The starting design was a nanobody against a bacterial MarR family winged helix-turn-helix transcriptional regulator. A structure prediction model supplied every pose and outcome here; nothing was measured in an assay.

Target: MDADGTALPVLMRGAGLAYAAAVRQALAEVGYDDLPRDGAFVLSVIAPPGVPLGTVIERLGISKQAAGALVDKLADRNYLRRVADPWDRRQHRVRLTARGADAAAVIRGAVEQIDAKLVARVGEEYLAHTLATLTTLIADA

Starting nanobody: QVQLVESGGGLVQPGRSLRLSCAASGYIISYGISAWYRQAPGKQRELVASILSATIIAYADSVKGRFTISRDNGKNTVYLQMNSLKPEDTAVYYCNVGVLIYWGQGTQVTVSS

Co-folded model of the target and the binder:
Amino acid sequence: MDADGTALPVLMRGAGLAYAAAVRQALAEVGYDDLPRDGAFVLSVIAPPGVPLGTVIERLGISKQAAGALVDKLADRNYLRRVADPWDRRQHRVRLTARGADAAAVIRGAVEQIDAKLVARVGEEYLAHTLATLTTLIADA
Amino acid sequence: QVQLVESGGGLVQPGRSLRLSCAASGYIISYGISAWYRQAPGKQRELVASILSATIIAYADSVKGRFTISRDNGKNTVYLQMNSLKPEDTAVYYCNVGVLIYWGQGTQVTVSS
């Protein structure tokens, strides 16, 4: 690729790395420094009373086996647990533990802090339009 | 289990107003983006409005100044106030929360003379 590069995909990768770095720093400051790669993302997508494992797989875009291994690592480290799905007996849900919920709150705080800094620099309208654009791209895929 | 219950659609004359509601259970809407999408016959689904917070809100150009998205976090409900409705607003409207994870069944809005 030429030095000028394609703007939007390159910017999205760089923006993702910036958010990931801030999240990692915030987690480390409170002692949550043992999350595996993509662990913070998994904790961010889980909501009470838990989500189907298929939801985790879909959002990560990885194999069922790889997602299962990641969930097992997070379970071993007491961030989440598998529970039976009351609506589909052949599926399991993943649910945050108290430690996982605390880590998820730290992640949300770190993201909110970056969002607030962006708003201070570029305004609410720019951030709102950025979210709408990315949401539209994802919805059409 | 996440459930989204949409209401407020219907048949109205041009220039009138409707208010759509989307009551969520099993998901805390303040954790992320809430949105309304619509799909007219023969067209692609389009984003109508999205809300991350009271001050971070986006609208499609075609609805700016006429539609208002809001959330009541205490009732865990997302609203779409639709004023000055036009025939072009005729569509099925879908509530979405959880950054495209959870969708409602849709509510029909028909604007016709």

Numbering is sequential along each chain, not an antibody scheme. The nanobody's CDR2 and nearby framework lay along the target's C-terminal helix, from Glu124 to Ala139. CDR1 reached target Ala47, Arg108 and Leu131, while CDR3 bridged that helix and target Thr55 and Arg59.

## Mutant 1

The nanobody's Gly26 went to Tyr and Ile56 to Leu. The CDR1 glycine had grazed target Pro48 and Pro49; the CDR2 isoleucine had rested on target Glu124, Leu127 and Ala128. The pair outperformed the start in silico and was carried forward. In a shifted pose, Tyr26 packed against and hydrogen-bonded to target Trp87, and Leu56 met target Leu127 and Leu131. Either could have helped.

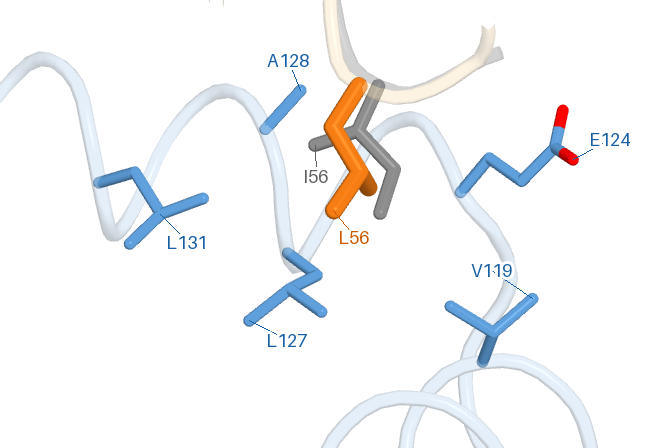
Ile56 to Leu near target Leu127 and Leu131, with the old side chain gray, the new orange and target residues blue. The close-ups each come from a single predicted structure, whose polar contacts are dashed; a bond that most other predictions lack is treated as absent in the text.

## Mutant 2

CDR2's Thr55, which sat against target Glu124, was mutated to Tyr. In silico this badly underperformed the best design so far. No reliable pose emerged, perhaps because the ring was too bulky.

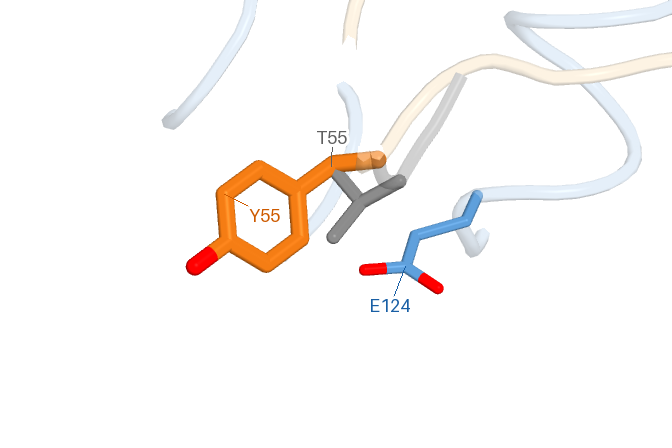
Thr55 to Tyr beside target Glu124, overlaid on the earlier pose.

## Mutant 3

Ile28 to Asp replaced a CDR1 side chain lying on target Pro48. It outperformed the best design so far in silico and was kept. Asp28 formed a backbone-to-backbone hydrogen bond with that proline, so the gain may reflect loop placement more than charge.

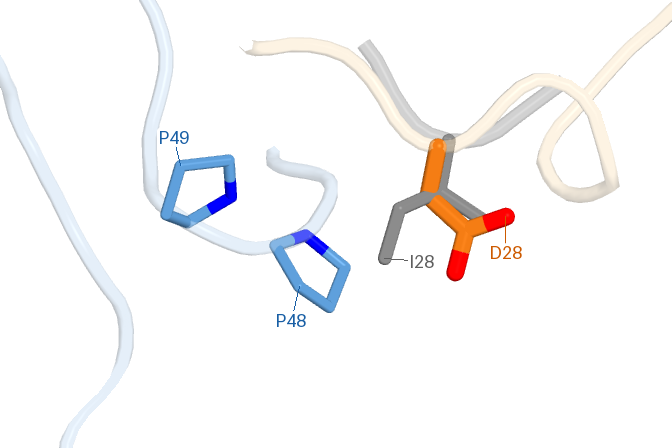
Ile28 to Asp near target Pro48 and Pro49.

## Mutant 4

This combined Leu56 to Met with Leu100 to Asp. Leu56 had touched target Glu124 and Leu127; CDR3's Leu100 had nestled among target Val45, Val51, Thr55 and Arg59. The mutant underperformed heavily in silico and could not be placed with confidence. Burying a charge beside valines is the likelier culprit, though neither mutation was tested alone.

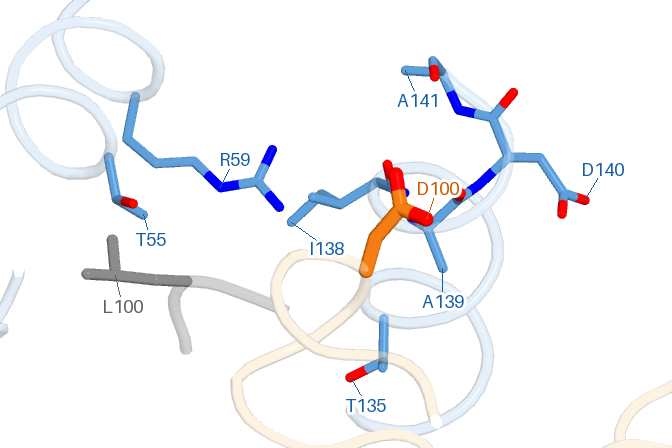
Leu100 to Asp near target Thr55 and Arg59, overlaid on the earlier pose.

## Mutant 5

Ser50 to Ile enlarged a CDR2 residue that only brushed target Ala128 and Ala132. The result underperformed in silico. Ile50 reached target Leu131, Ala132 and Thr135, but the nanobody's Ile33 lost target Thr135, and its Tyr37 lost a hydrogen bond to target Thr136. The extra bulk may have propped the surfaces apart.

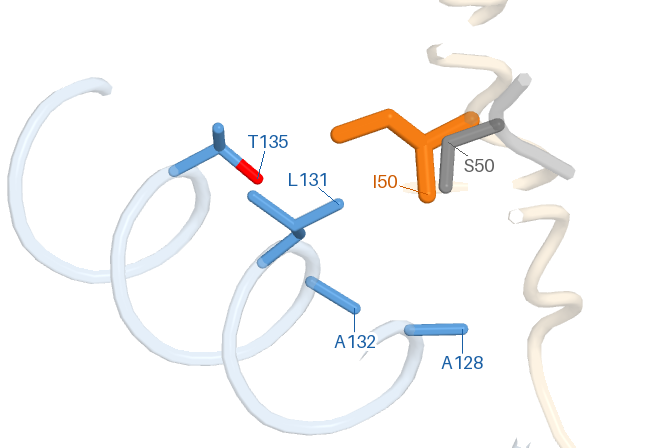
Ser50 to Ile near target Leu131, Ala132 and Thr135.

## Mutant 6

Two CDR2 mutations came together: Thr55 to His, at the contact with target Glu124, and Tyr59 to Arg, where the ring had skimmed target His129. They underperformed by a wide margin in silico. His55 scarcely reached the glutamate and Arg59 found no stable partner, so neither replaced what was removed.

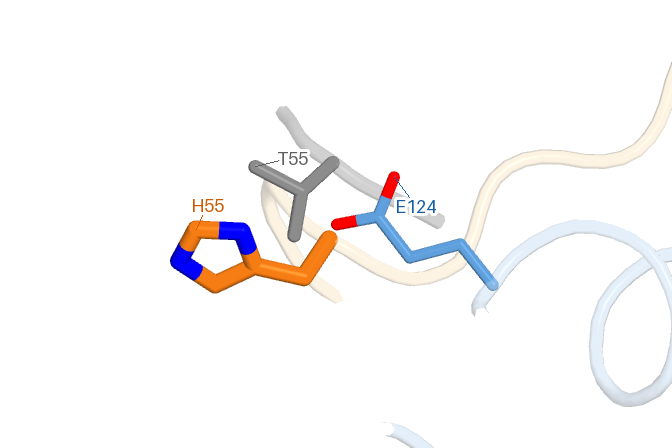
Thr55 to His beside target Glu124.

## Mutant 7

The nanobody's Tyr27 went to Thr and Ser50 to Lys. The tyrosine had covered target Ala47 and Val51, and the serine had lightly touched the C-terminal helix. In silico the pair fell far behind, with no dependable pose. Losing the ring or crowding the helix with a charge could each explain it.

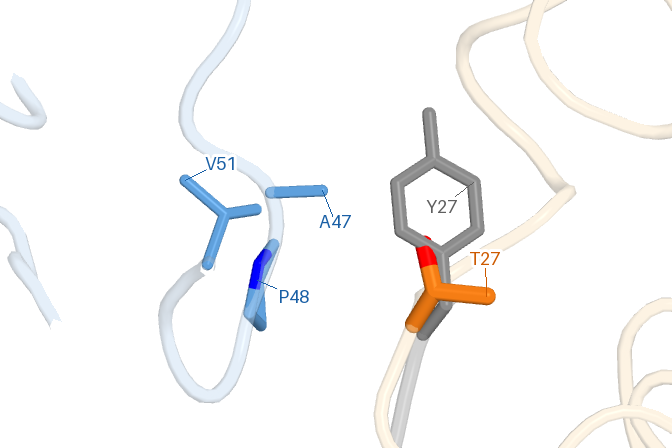
Tyr27 to Thr near target Ala47 and Val51, overlaid on the earlier pose.

## Mutant 8

Ser50 to Val, facing the same helix, was paired with Tyr102 to Asn, in a CDR3 position that had leaned on target Thr55. This underperformed severely in silico. The pose moved: Val50 met target Leu131 and Ala132, Asn102 held no lasting contact, and CDR1 lost its backbone bond to target Pro48. Either mutation might be responsible.

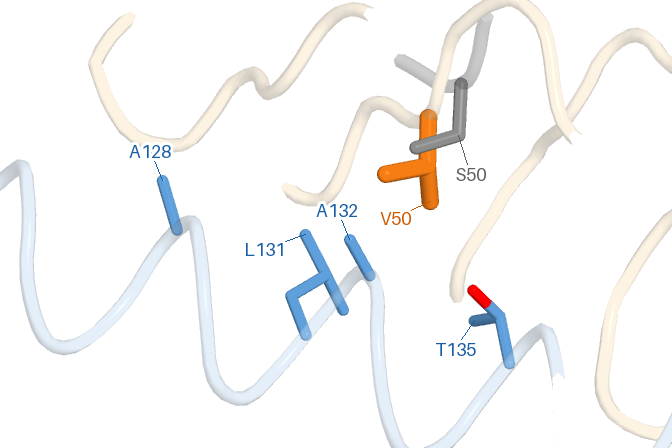
Ser50 to Val near target Leu131 and Ala132.

## Mutant 9

Ile57 to Thr changed a CDR2 residue in marginal contact with target Ala128. It underperformed sharply in silico. Thr57 touched that alanine just as lightly, so local contacts do not explain the drop, although the nanobody's Tyr37 came off target Thr136.

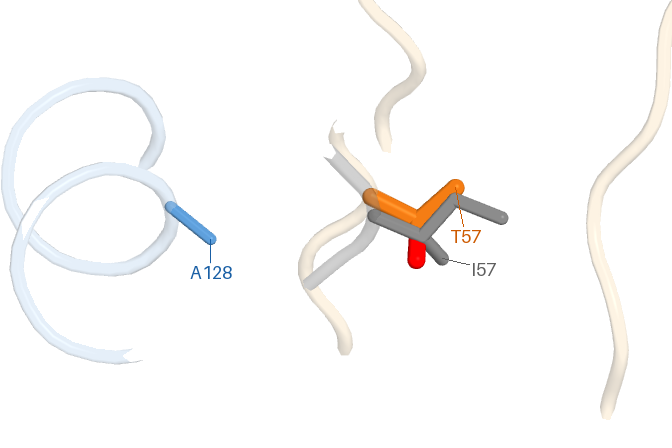
Ile57 to Thr beside target Ala128.

## Mutant 10

Here the nanobody's Thr55 went to Ile and Tyr102 to Ile; they had contacted target Glu124 and target Thr55, respectively. The computed result was a large underperformance. Ile55 packed on target Val119 instead, and Ile102 made no consistent contact. Possibly the edge of the interface needed a small polar residue at 55, but the effects cannot be separated.

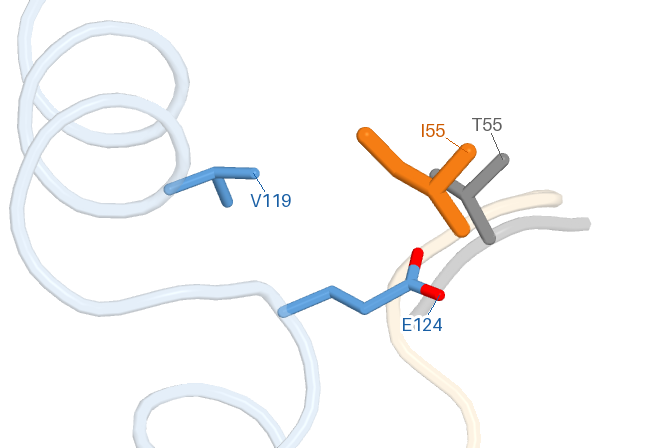
Thr55 to Ile near target Val119 and Glu124.

## Mutant 11

Leu56 to Ile restored the original CDR2 residue where leucine had touched target Glu124 and Leu127. The reversion underperformed in silico. Ile56 added target Ala128, but the nanobody's Ile33, Tyr37 and Leu100 each lost a contact. Leucine's branching probably seated the interface better, suggesting it contributed in the first mutant.

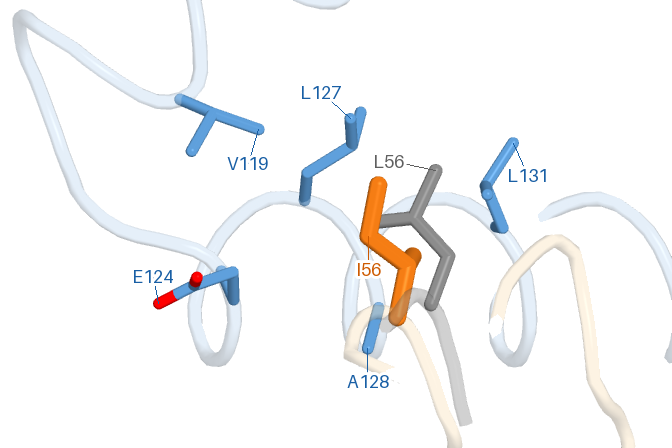
Leu56 to Ile near target Glu124, Leu127 and Ala128.

## Mutant 12

Gly32 to Arg in CDR1 accompanied Ile101 to Pro in CDR3. The glycine had no regular partner, while the isoleucine had packed against target Arg59, Ile138 and Ala139. Together they greatly outperformed the best design so far in silico and were carried forward. Arg32 lay on target Ala47, Pro101 only grazed the old partners, and the nanobody's Val99 gained target Ile138. Proline may have stiffened CDR3 usefully, and arginine added packing.

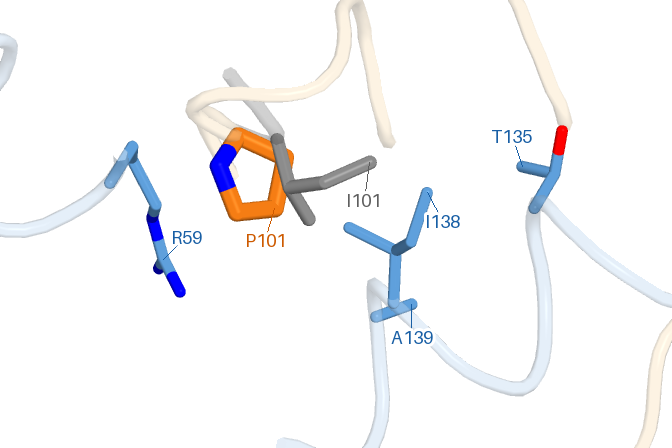
Ile101 to Pro near target Arg59, Ile138 and Ala139.

## Mutant 13

Tyr27 to Ile removed the CDR1 ring spanning target Ala47 and Val51. In silico it underperformed the new best design. Ile27 kept only the alanine, while neighbouring Tyr26 and Asp28 left target Trp87 and Pro48. The ring's reach apparently helped position the loop.

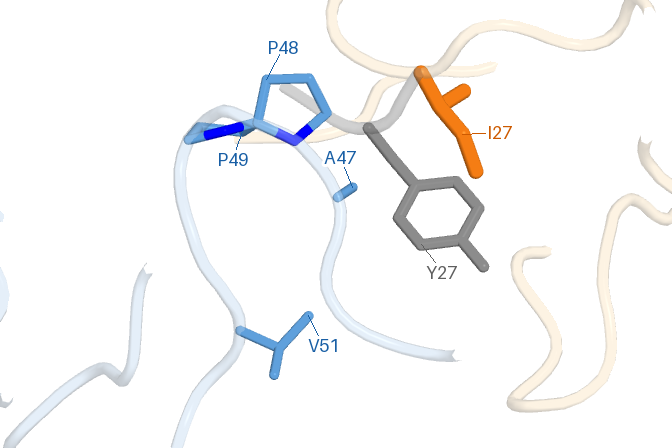
Tyr27 to Ile near target Ala47 and Val51.

## Mutant 14

CDR1 received Tyr27 to Phe, over target Ala47 and Val51, and Tyr31 to Thr, against target Arg108. The combination underperformed markedly in silico. Both new residues kept those partners, yet the nanobody's Leu100 lost target Val45, Val51 and Thr55. That loss may explain the drop, though its cause is unclear.

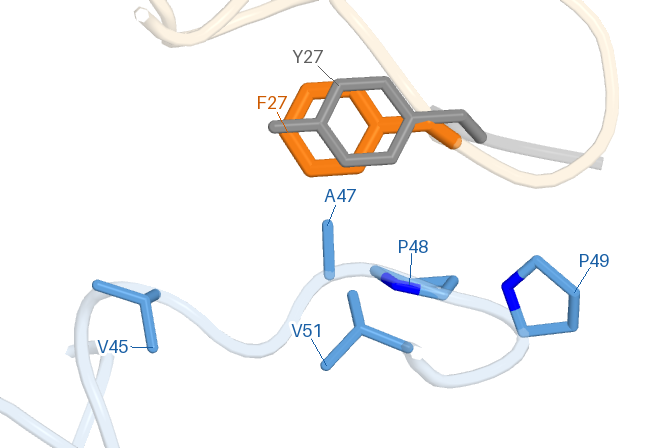
Tyr27 to Phe near target Ala47 and Val51.

## Mutant 15

The nanobody's Tyr31, resting on target Arg108, went to Ser, and Ser50, skimming target Ala128 and Ala132, went to Ile. This mutant underperformed in silico. Ser31 hardly reached the arginine. Ile50 packed on target Ala132 and Thr135 while the nanobody's Ile33 again lost that threonine, consistent with crowding.

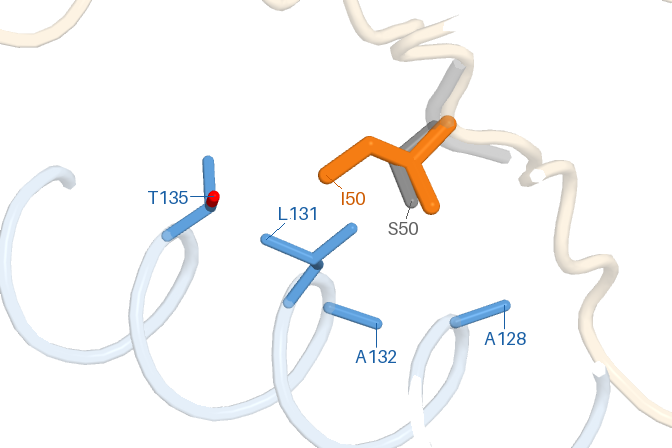
Ser50 to Ile near target Ala132 and Thr135.

## Mutant 16

Tyr26 to Arg swapped the CDR1 residue lying against target Trp87. It matched the best design so far in silico, and tyrosine stayed. Arg26 also packed on the tryptophan, plausibly because its flat guanidinium group can substitute for a ring.

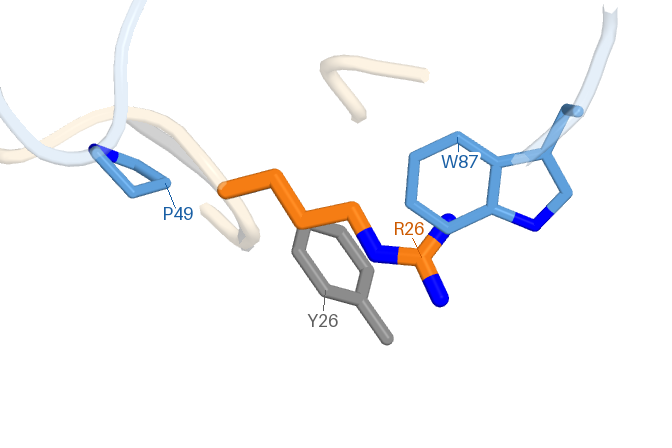
Tyr26 to Arg near target Pro49 and Trp87.

## Mutant 17

Ser50 to Asp put a charge where the nanobody's serine had just reached target Ala128 and Ala132. It underperformed drastically in silico, yielding no credible pose. A larger, charged group probably fitted poorly against this nonpolar helix face.

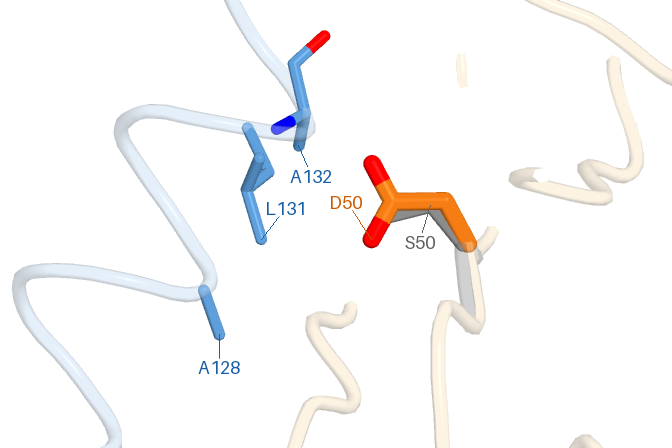
Ser50 to Asp near target Ala128 and Ala132, overlaid on the earlier pose.

## Mutant 18

Pro101 to Leu replaced the CDR3 residue loosely bordering target Arg59, Ile138 and Ala139. The mutant strongly underperformed in silico. Leu101 packed on target Glu58 and Arg59, but neighbouring Leu100 lost target Val45, Val51 and Thr55. Proline had probably favored a loop shape that kept Leu100 seated.

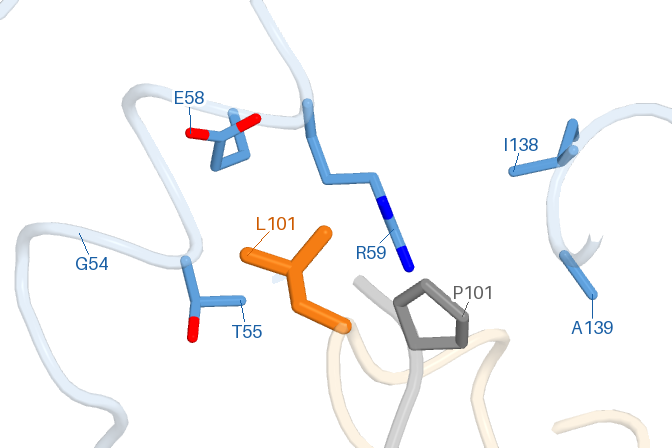
Pro101 to Leu near target Glu58 and Arg59.

## What this target wants

The best design overall was mutant 12, which far outperformed the start in silico and had a confidently predicted interface. It carried Gly26 to Tyr, Ile28 to Asp, Gly32 to Arg, Ile56 to Leu and Ile101 to Pro.

Final nanobody: QVQLVESGGGLVQPGRSLRLSCAASYYDISYRISAWYRQAPGKQRELVASILSATLIAYADSVKGRFTISRDNGKNTVYLQMNSLKPEDTAVYYCNVGVLPYWGQGTQVTVSS

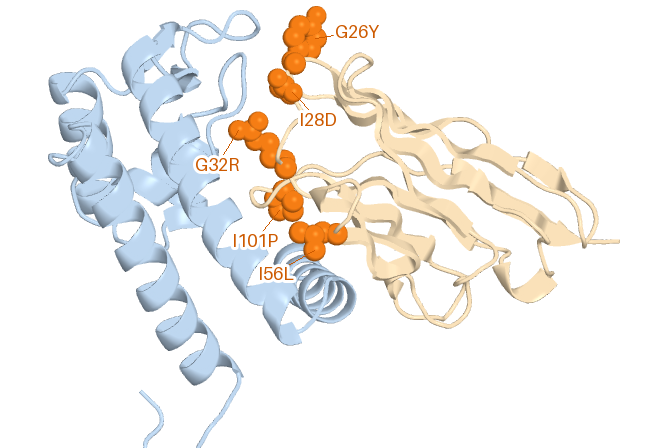
The final complex, target pale blue and nanobody pale orange, with side chains that differ from the start as orange spheres.

Along the target's C-terminal helix, the predictions favored nonpolar packing from the nanobody's Ile33, Leu52 and Leu56 around target Leu131, with small Ser50 and Thr55 and an unchanged Ile57. The framework added polar contacts: Tyr37 hydrogen-bonded to target Thr136, and Arg45 and Lys64 formed salt bridges with target Asp140 and Glu125.

In CDR3, they favored hydrophobic Leu100 against target Val45 and Val51, followed by proline. In CDR1, they favored Tyr or Arg at 26 against target Trp87, Tyr27 across target Ala47 and Val51, and Asp28 beside target Pro48. Arg32 belonged to the best design but was never tested alone.

The predictions argued against bulk or charge at nanobody position 50, larger residues at 55, smaller ones at 27, and anything that unseated Leu100. New contacts at a mutated site often came at the cost of established ones elsewhere.